Q: The target is an Rrf2 family transcriptional regulator from Eubacteriales.

Target sequence: MQLTMTTDYALRCMLYLAGKEGLSSSTEIGEAVGLNKIFVQKVLRILRDAGLVTSTHGVTGGYRLAKRAKEIVLLDIILLFEKTMKINRCLEPDGLCKRNEACPMHVYYEELQMTLESFFGRDTLQDVIDYGKNKKRKGMIILEKE

Starting binder sequence: DSAFLRSVRRRRPRTMRGLRRQADQIYDYLRENPDASAEEKRALRARFRELMRRMKENVRAGRAADDDGEEDEEEQ

Backbone model:
Amino acid sequence: MQLTMTTDYALRCMLYLAGKEGLSSSTEIGEAVGLNKIFVQKVLRILRDAGLVTSTHGVTGGYRLAKRAKEIVLLDIILLFEKTMKINRCLEPDGLCKRNEACPMHVYYEELQMTLESFFGRDTLQDVIDYGKNKKRKGMIILEKE
Amino acid sequence: DSAFLRSVRRRRPRTMRGLRRQADQIYDYLRENPDASAEEKRALRARFRELMRRMKENVRAGRAADDDGEEDEEEQ
């Protein structure tokens, strides 16, 4: 699985907004993430329609997160922009392999898929920001003690 | 027929918070119970896939911002 360019840009826009207090224009966001204003506006519209950002019009207008960075889950952004998150074709409903439960690799991929989805489903924008400041992350593959 | 699987089958969350909570519970249960039967694991993985599908539908319909005031549904 490779995230699409649009998903990557959406994640960068969201991370930028998570680090800001107040409103940011599409121009400001585009300069920060290295994307032209038209593409930024397209991404922000999708995020707004999904309820992940809000916009305010006018001379003091701009964009901000619709809720706190610690309440915005990474999985939600991924699900919004990606057609599929499946790491292998055999996990798709119309997959070619008919030995799903009998195949050791299918079971392995399914468990890895659940781990991937749970990973994105437990990490927030704030967790990503905090990772850069902390050595440990909640929910990483390095398991903390029970 | 574990008590956990019966609990999962009775609860049909509709909100993002509920969907995410049940997905997390299923994932944790499977990690903590490697000796669960193949049938139970299969049923729980199927529910996890359903929860992911429902979360995707909610996000794309603009319902990603659901809060703690949401109701879970139980199947009677």
């Amino acid at each position: 699985m490779q995230l699409t360019m649009t998903t990557d840009y959406a994640l960068r826009c969201m991370l930028y907004l998570a680090g800001k207090e107040g409103l940011s224009s599409s121009t400001e966001i585009g300069e920060a993430v290295g994307l032209n204003k038209i593409f930024v506006q397209k991404v922000l519209r999708i995020l707004r329609d999904a309820g992940l950002v809000t916009s305010t019009h006018g001379v003091t207008g701009g964009y901000r997160l619709a809720k706190r960075a610690k309440e915005i889950v990474l999985l939600d952004i991924i699900l919004l922009f990606e057609k599929t998150m499946k790491i292998n074709r055999c996990l798709e409903p119309d997959g070619l392999c008919k030995r799903n439960e009998a195949c050791p690799m299918h079971v392995y991929y399914e468990e890895l898929q659940m781990t991937l989805e749970s990973f994105f489903g437990r990490d927030t924008l704030q967790d990503v920001i905090d990772y850069g400041k902390n050595k440990k992350r909640k929910g990483m593959i390095i398991l903390e003690k029970e | 027929d574990s008590a956990f699987l019966r609990s999962v089958r009775r609860r049909r969350p509709r909100t993002m918070r509920g969907l995410r909570r049940q997905a997390d519970q299923i994932y944790d249960y499977l990690r903590e119970n490697p000796d669960a039967s193949a049938e139970e694991k299969r049923a729980l993985r199927a529910r996890f896939r359903e929860l992911m599908r429902r979360m995707k539908e909610n996000v794309r319909a603009g319902r990603a911002a659901d809060d703690d005031g949401e109701e879970d549904e139980e199947e009677q």

A: All structures and binding effects here are model predictions, and experiments might show something different.

Q: The first variant has F to L at position 48, in the binder's third helix, where the ring rests against target M114 and E117. What happens?

A: Predicted affinity falls. L48 keeps M114 but loses E117. Binder Y27 shifts from target T115 to E117, and binder R45 stops packing against target E110. Leucine probably covers too little of the surface that the ring occupied. The starting design remains the parent, the design on which the next replacement is made.

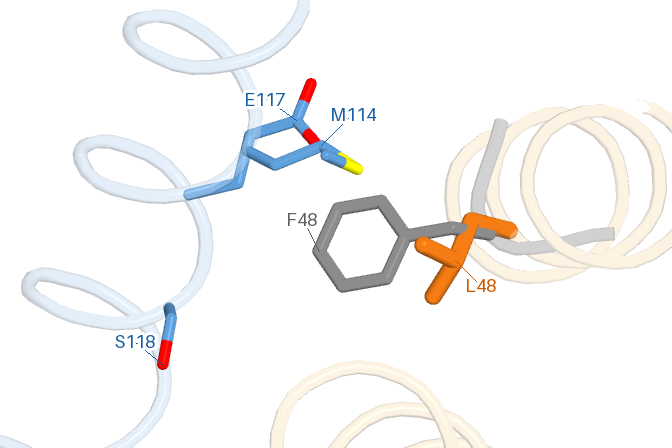
F to L at position 48 beside target M114, E117 and S118, with the old side chain gray, the new one orange and target residues blue. Dashes in these pictures mark polar contacts in a single prediction; only those that persist from model to model count as bonds in the text.

Q: Next come R to K at position 20 and R to I at position 49. R20, in the second helix, touches target V73 and forms a salt bridge with D76, while R49, in the third, pairs with target E110.

A: This is a far poorer predicted binder, with no reliable placement on the target. Lysine keeps the positive charge in a different shape, and isoleucine cannot form a salt bridge. Either could matter, and their effects cannot be separated.

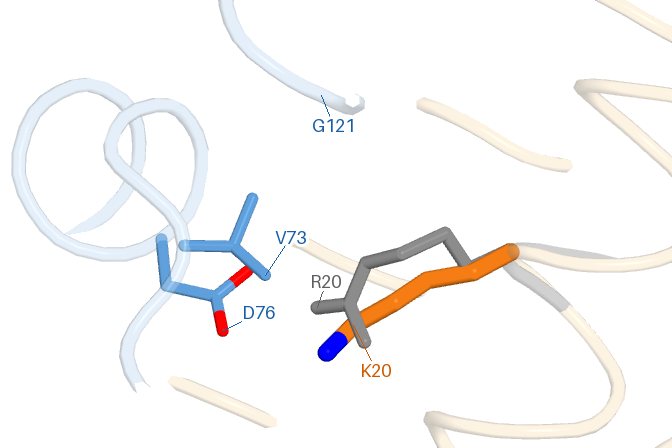
R to K at position 20, overlaid on the parent's pose, near target V73, D76 and G121.

Q: What about R to W at position 31 with K to R at position 56? R31 has no stable target contact. K56 lies against target L79 and hydrogen bonds to the backbone of K83.

A: The variant scores far below the parent, and its binding position is uncertain. Tryptophan adds bulk to the second helix, and arginine's broader tip may not fit where lysine meets the backbone, but neither can be singled out.

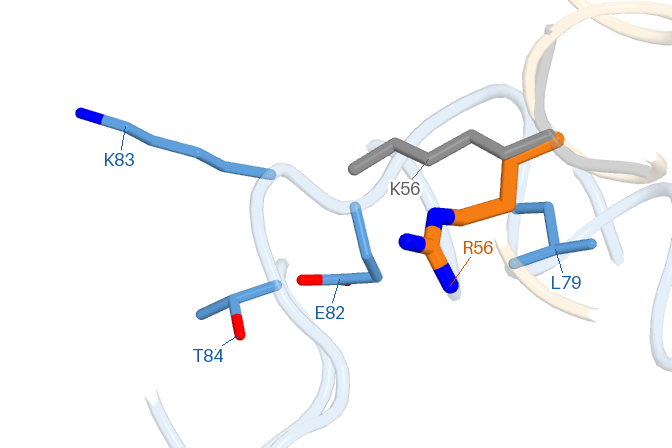
K to R at position 56, superimposed on the parent's pose, with target L79, E82, K83 and T84.

Q: And R to H at position 20 alone, replacing the arginine that meets target V73 and D76?

A: The modelled interface improves. H20 packs against target V73, L75 and D76, with a hydrogen bond to D76 in place of the salt bridge. Binder M16 now touches D76 too, and binder M55 and V59 reach target L79. The compact ring may let the helices settle closer while still giving the aspartate a polar partner. This variant becomes the parent.

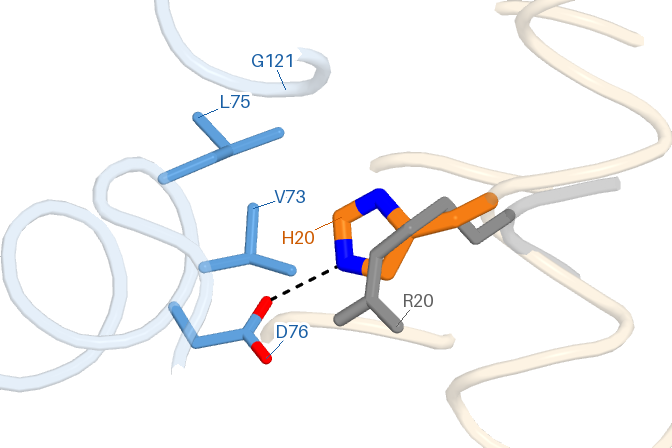
R to H at position 20 among target V73, L75, D76 and G121.

Q: How does F to H at position 48 fare, at the ring lying on target M114 and E117?

A: Predicted affinity is about the same. H48 keeps both contacts, though binder Y27 loses its hydrogen bond to target T115. Set beside the leucine result, this suggests that a flat ring matters more here than hydrophobicity alone. The parent keeps F48.

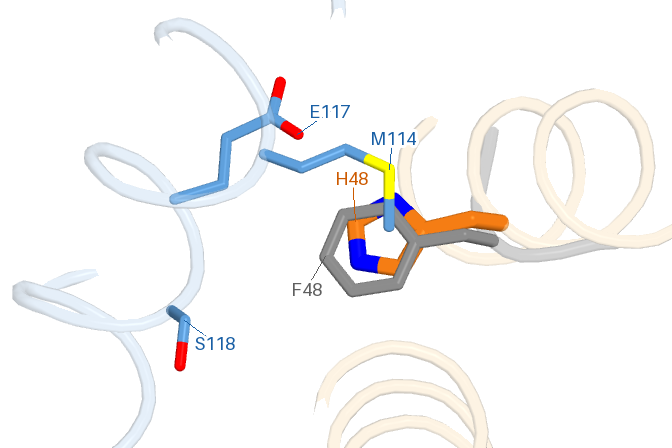
F to H at position 48 with target M114, E117 and S118.

Q: Two replacements in the second helix follow: M to F at position 16 and Y to H at position 27. M16 touches target D76. Y27 lies across target M114, T115 and S118 and hydrogen bonds to T115.

A: The modelled interface deteriorates sharply, leaving no dependable bound arrangement. Histidine may be too short to span the tyrosine's patch, or phenylalanine may crowd the aspartate. The pair does not reveal which.

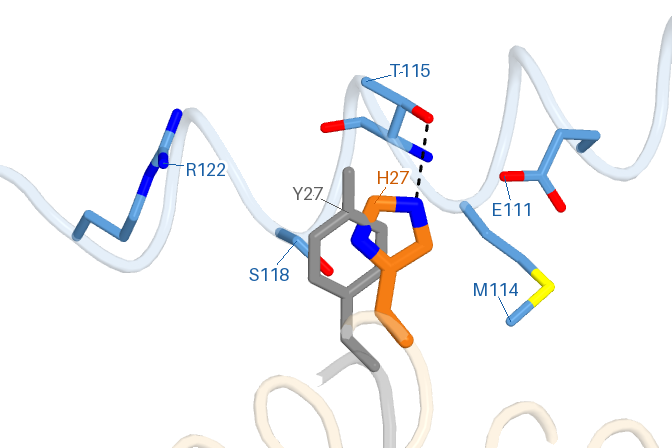
Y to H at position 27 near target E111, M114, T115, S118 and R122.

Q: In the loop after the third helix, binder A65 touches target K67. What does A to L at position 65 do?

A: It scores level with the parent and is not kept. L65 adds a contact with target G51, but target K67 loses its hydrogen bond to the backbone of binder A64 and its salt bridge with binder D67. The gain and the losses may cancel.

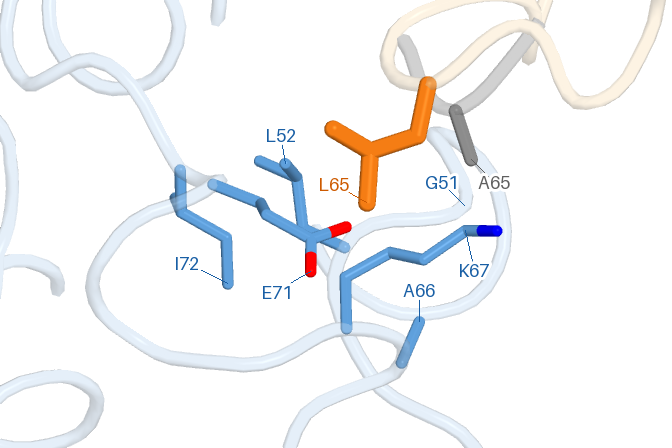
A to L at position 65 beside target G51, L52, A66, K67, E71 and I72.

Q: Binder D24, in the second helix, holds target R122 through packing, a salt bridge and a backbone hydrogen bond. What comes of D to G at position 24?

A: There is little change in predicted affinity, although G24 only grazes R122. The salt bridge appears dispensable, perhaps because binder D28 also pairs with that arginine. The parent stays as it is.

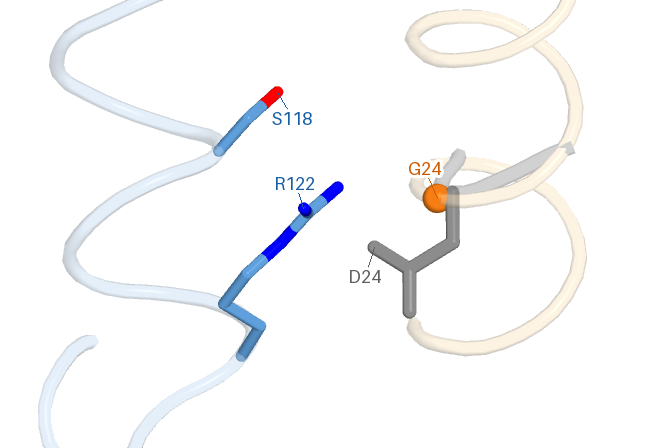
D to G at position 24 with target S118 and R122.

Q: What about A to F at position 65, again replacing the alanine next to target K67?

A: That replacement is predicted to stabilize the complex. F65 packs against target L52, K67 and I72. The same two polar links to K67 disappear as with leucine, and binder M16 leaves target D76. The ring, however, reaches two hydrophobic side chains that leucine missed, which probably outweighs those losses. F65 is carried forward.

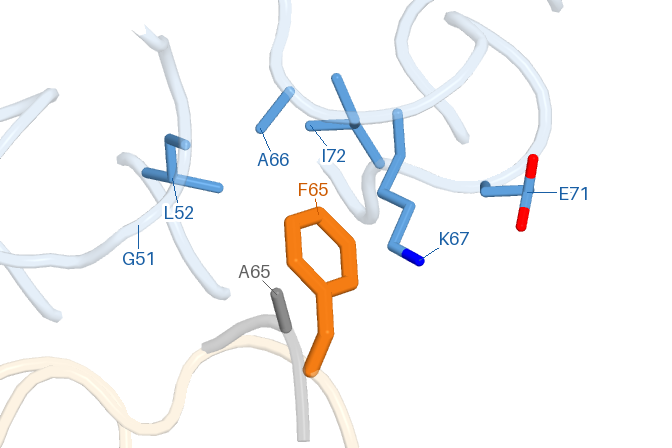
A to F at position 65 among target G51, L52, A66, K67, E71 and I72.

Q: Now take R to F at position 49 and K to G at position 56. R49 pairs with target E110, and K56 meets target L79 and the K83 backbone.

A: Predicted affinity falls steeply, and the model cannot settle on a pose. Neither new residue can make the old side chain's polar bond, and glycine may also loosen the helix. Each position has now appeared in two heavily penalized pairs, which suggests sensitivity without isolating a cause.

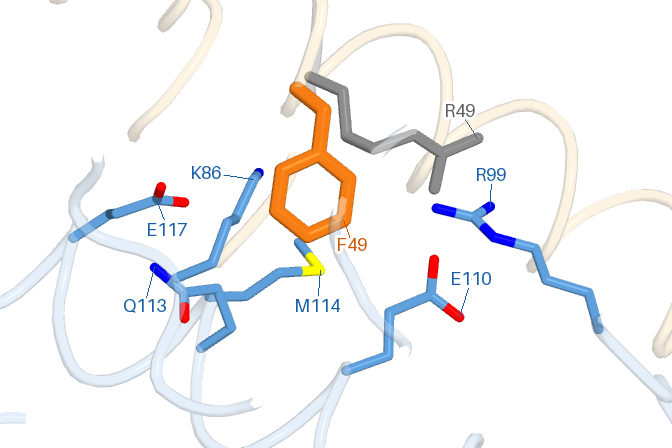
R to F at position 49, overlaid on the parent's pose, near target K86, R99, E110, Q113, M114 and E117.

Q: The next variant combines R to I at position 45 with F to L at position 48. In this parent, R45 packs on target E110 and M114 and forms a salt bridge with E111, while F48 covers M114 and E117.

A: It is a much poorer predicted binder, with no trustworthy pose. L48 was already unfavorable in the starting design. Removing a positive charge beside two glutamates plausibly adds to the cost, though I45 is never seen alone.

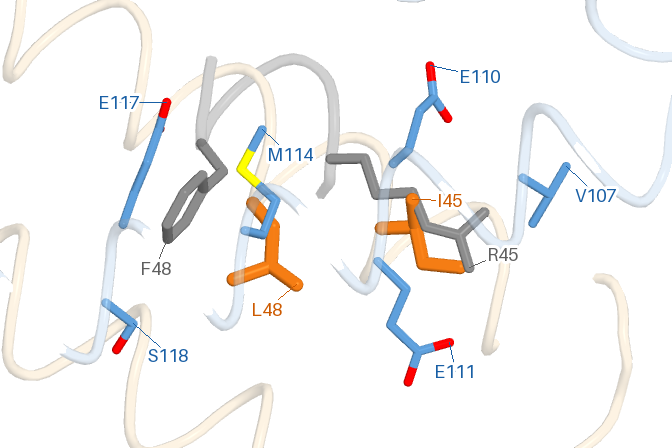
R to I at position 45 and F to L at position 48, with target V107, E110, E111, M114, E117 and S118.

Q: What about L to F at position 30 with F to W at position 48? From their separate helices, both old residues touch target M114, and F48 also touches E117.

A: The variant scores above the parent and takes its place. F30 contacts target E111 as well as M114. W48 spans M114, E117 and S118 and hydrogen bonds to E117, while binder Y27 gives up M114. Larger rings probably enclose the methionine more fully, and tryptophan's ring NH suits a glutamate neighbor. The credit belongs to the pair.

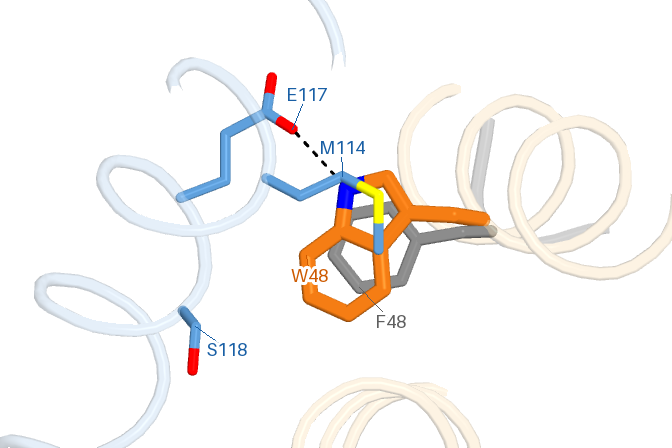
F to W at position 48 against target M114, E117 and S118.

Q: How does D to Q at position 24 compare, replacing the aspartate paired with target R122?

A: The modelled interface deteriorates, so D24 stays. Q24 makes hardly any contact with R122. Glycine lost the same interactions at no clear cost in an earlier parent, so the missing salt bridge does not fully explain this result.

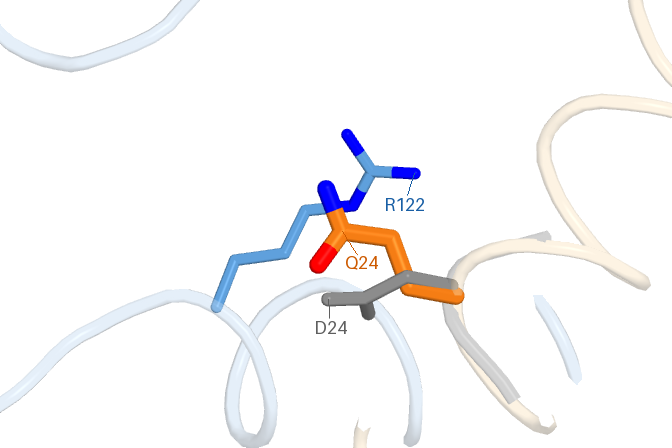
D to Q at position 24 next to target R122.

Q: Binder R60, in the third helix, packs on target L80 and hydrogen bonds to the backbones of L79, L80 and E82. What follows from R to K at position 60?

A: Predicted affinity holds roughly steady. K60 retains only the hydrogen bond to the L80 backbone, so a positive group near those carbonyls may be enough. The parent keeps its arginine.

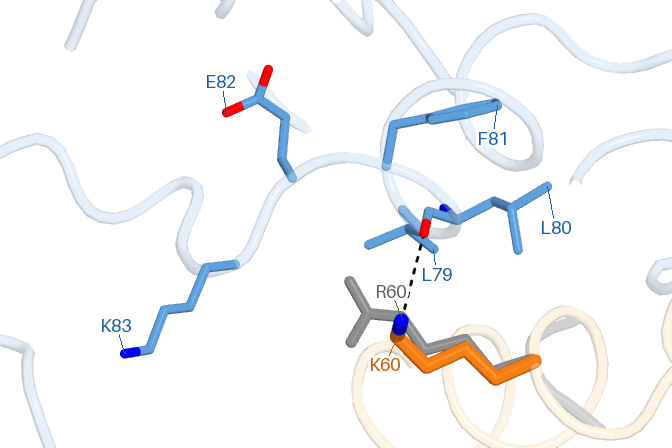
R to K at position 60 beside target L79, L80, F81, E82 and K83.

Q: In the parent's loop, A64 rests on target L52. What is the effect of A to H at position 64?

A: It is predicted to destabilize the complex. H64 touches target G51 and K67 and hydrogen bonds to the G51 backbone, but binder F65 loses target L52 and I72. The new contacts seem to come at the expense of more valuable hydrophobic packing, and A64 is retained.

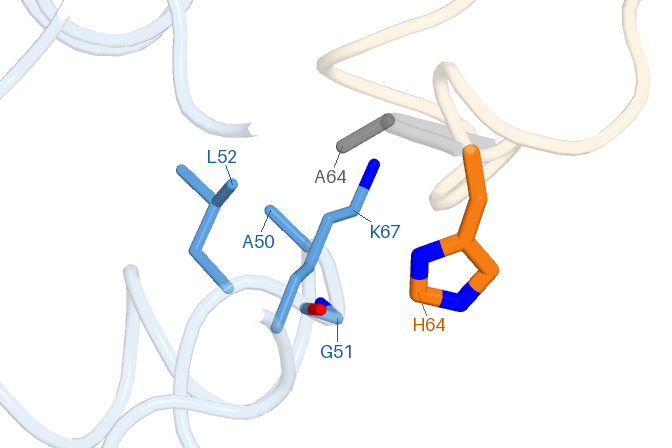
A to H at position 64 with target A50, G51, L52 and K67.

Q: And A to W at position 64, in place of that same alanine on target L52?

A: This variant scores below the parent. W64 packs against target A50, L52, D76, I77 and L80 and hydrogen bonds to the A50 backbone, while binder R60 stops packing on L80. The contacts do not readily explain the drop, though fitting so large a ring may strain the loop.

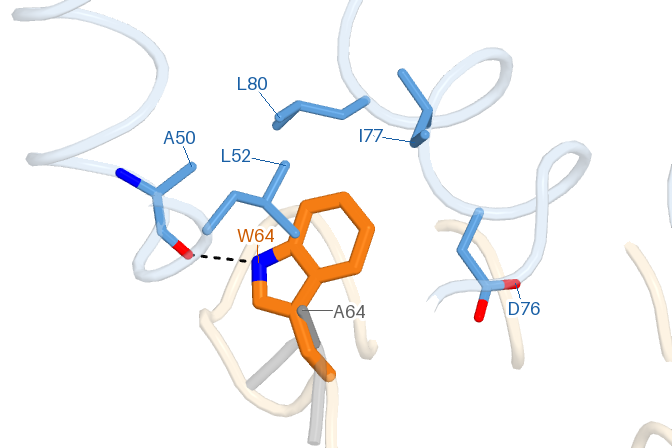
A to W at position 64 among target A50, L52, D76, I77 and L80.

Q: Which design is the best overall?

A: It carries R to H at position 20, L to F at position 30, F to W at position 48 and A to F at position 65. It is a far better predicted binder than the starting design, and its interface is modelled with confidence.

Final sequence: DSAFLRSVRRRRPRTMRGLHRQADQIYDYFRENPDASAEEKRALRARWRELMRRMKENVRAGRAFDDDGEEDEEEQ

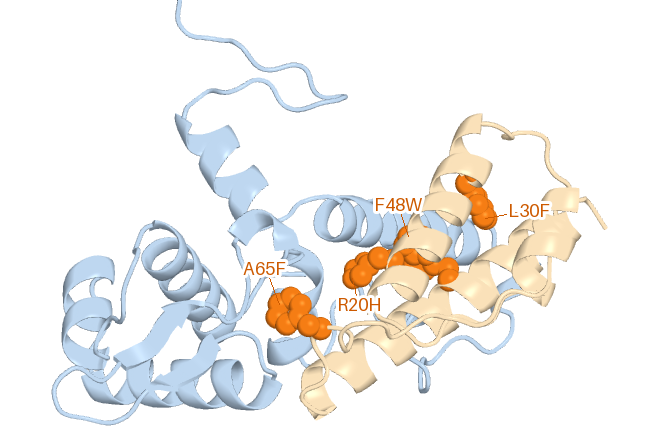
The whole final complex, with the target pale blue, the binder pale orange and the side chains that differ from the start as orange spheres.

Q: What does this target want from a binder?

A: The predictions favor aromatic rings around target M114 and its neighbors, supplied by binder Y27, F30 and W48. They also favor a ring at binder position 65 that reaches target L52 and I72, and histidine at position 20 beside target V73 and D76. Binder M52, M55 and V59 provide hydrophobic cover for target L75, L79 and L80.

Around this packing, binder R42, R45 and R49 pair with target E101, E110 and E111, while binder K56 and R60 bond to the target backbone between L79 and K83. Lysine serves about as well at position 60. Binder D24 and D28 face target R122, with position 24 tolerating glycine.

The predictions argue against leucine at binder position 48, glutamine at 24 and bulky rings at 64, where alanine does better despite its fewer contacts. Replacing binder Y27, R45, R49 or K56 also looks risky, although that evidence comes only from paired replacements.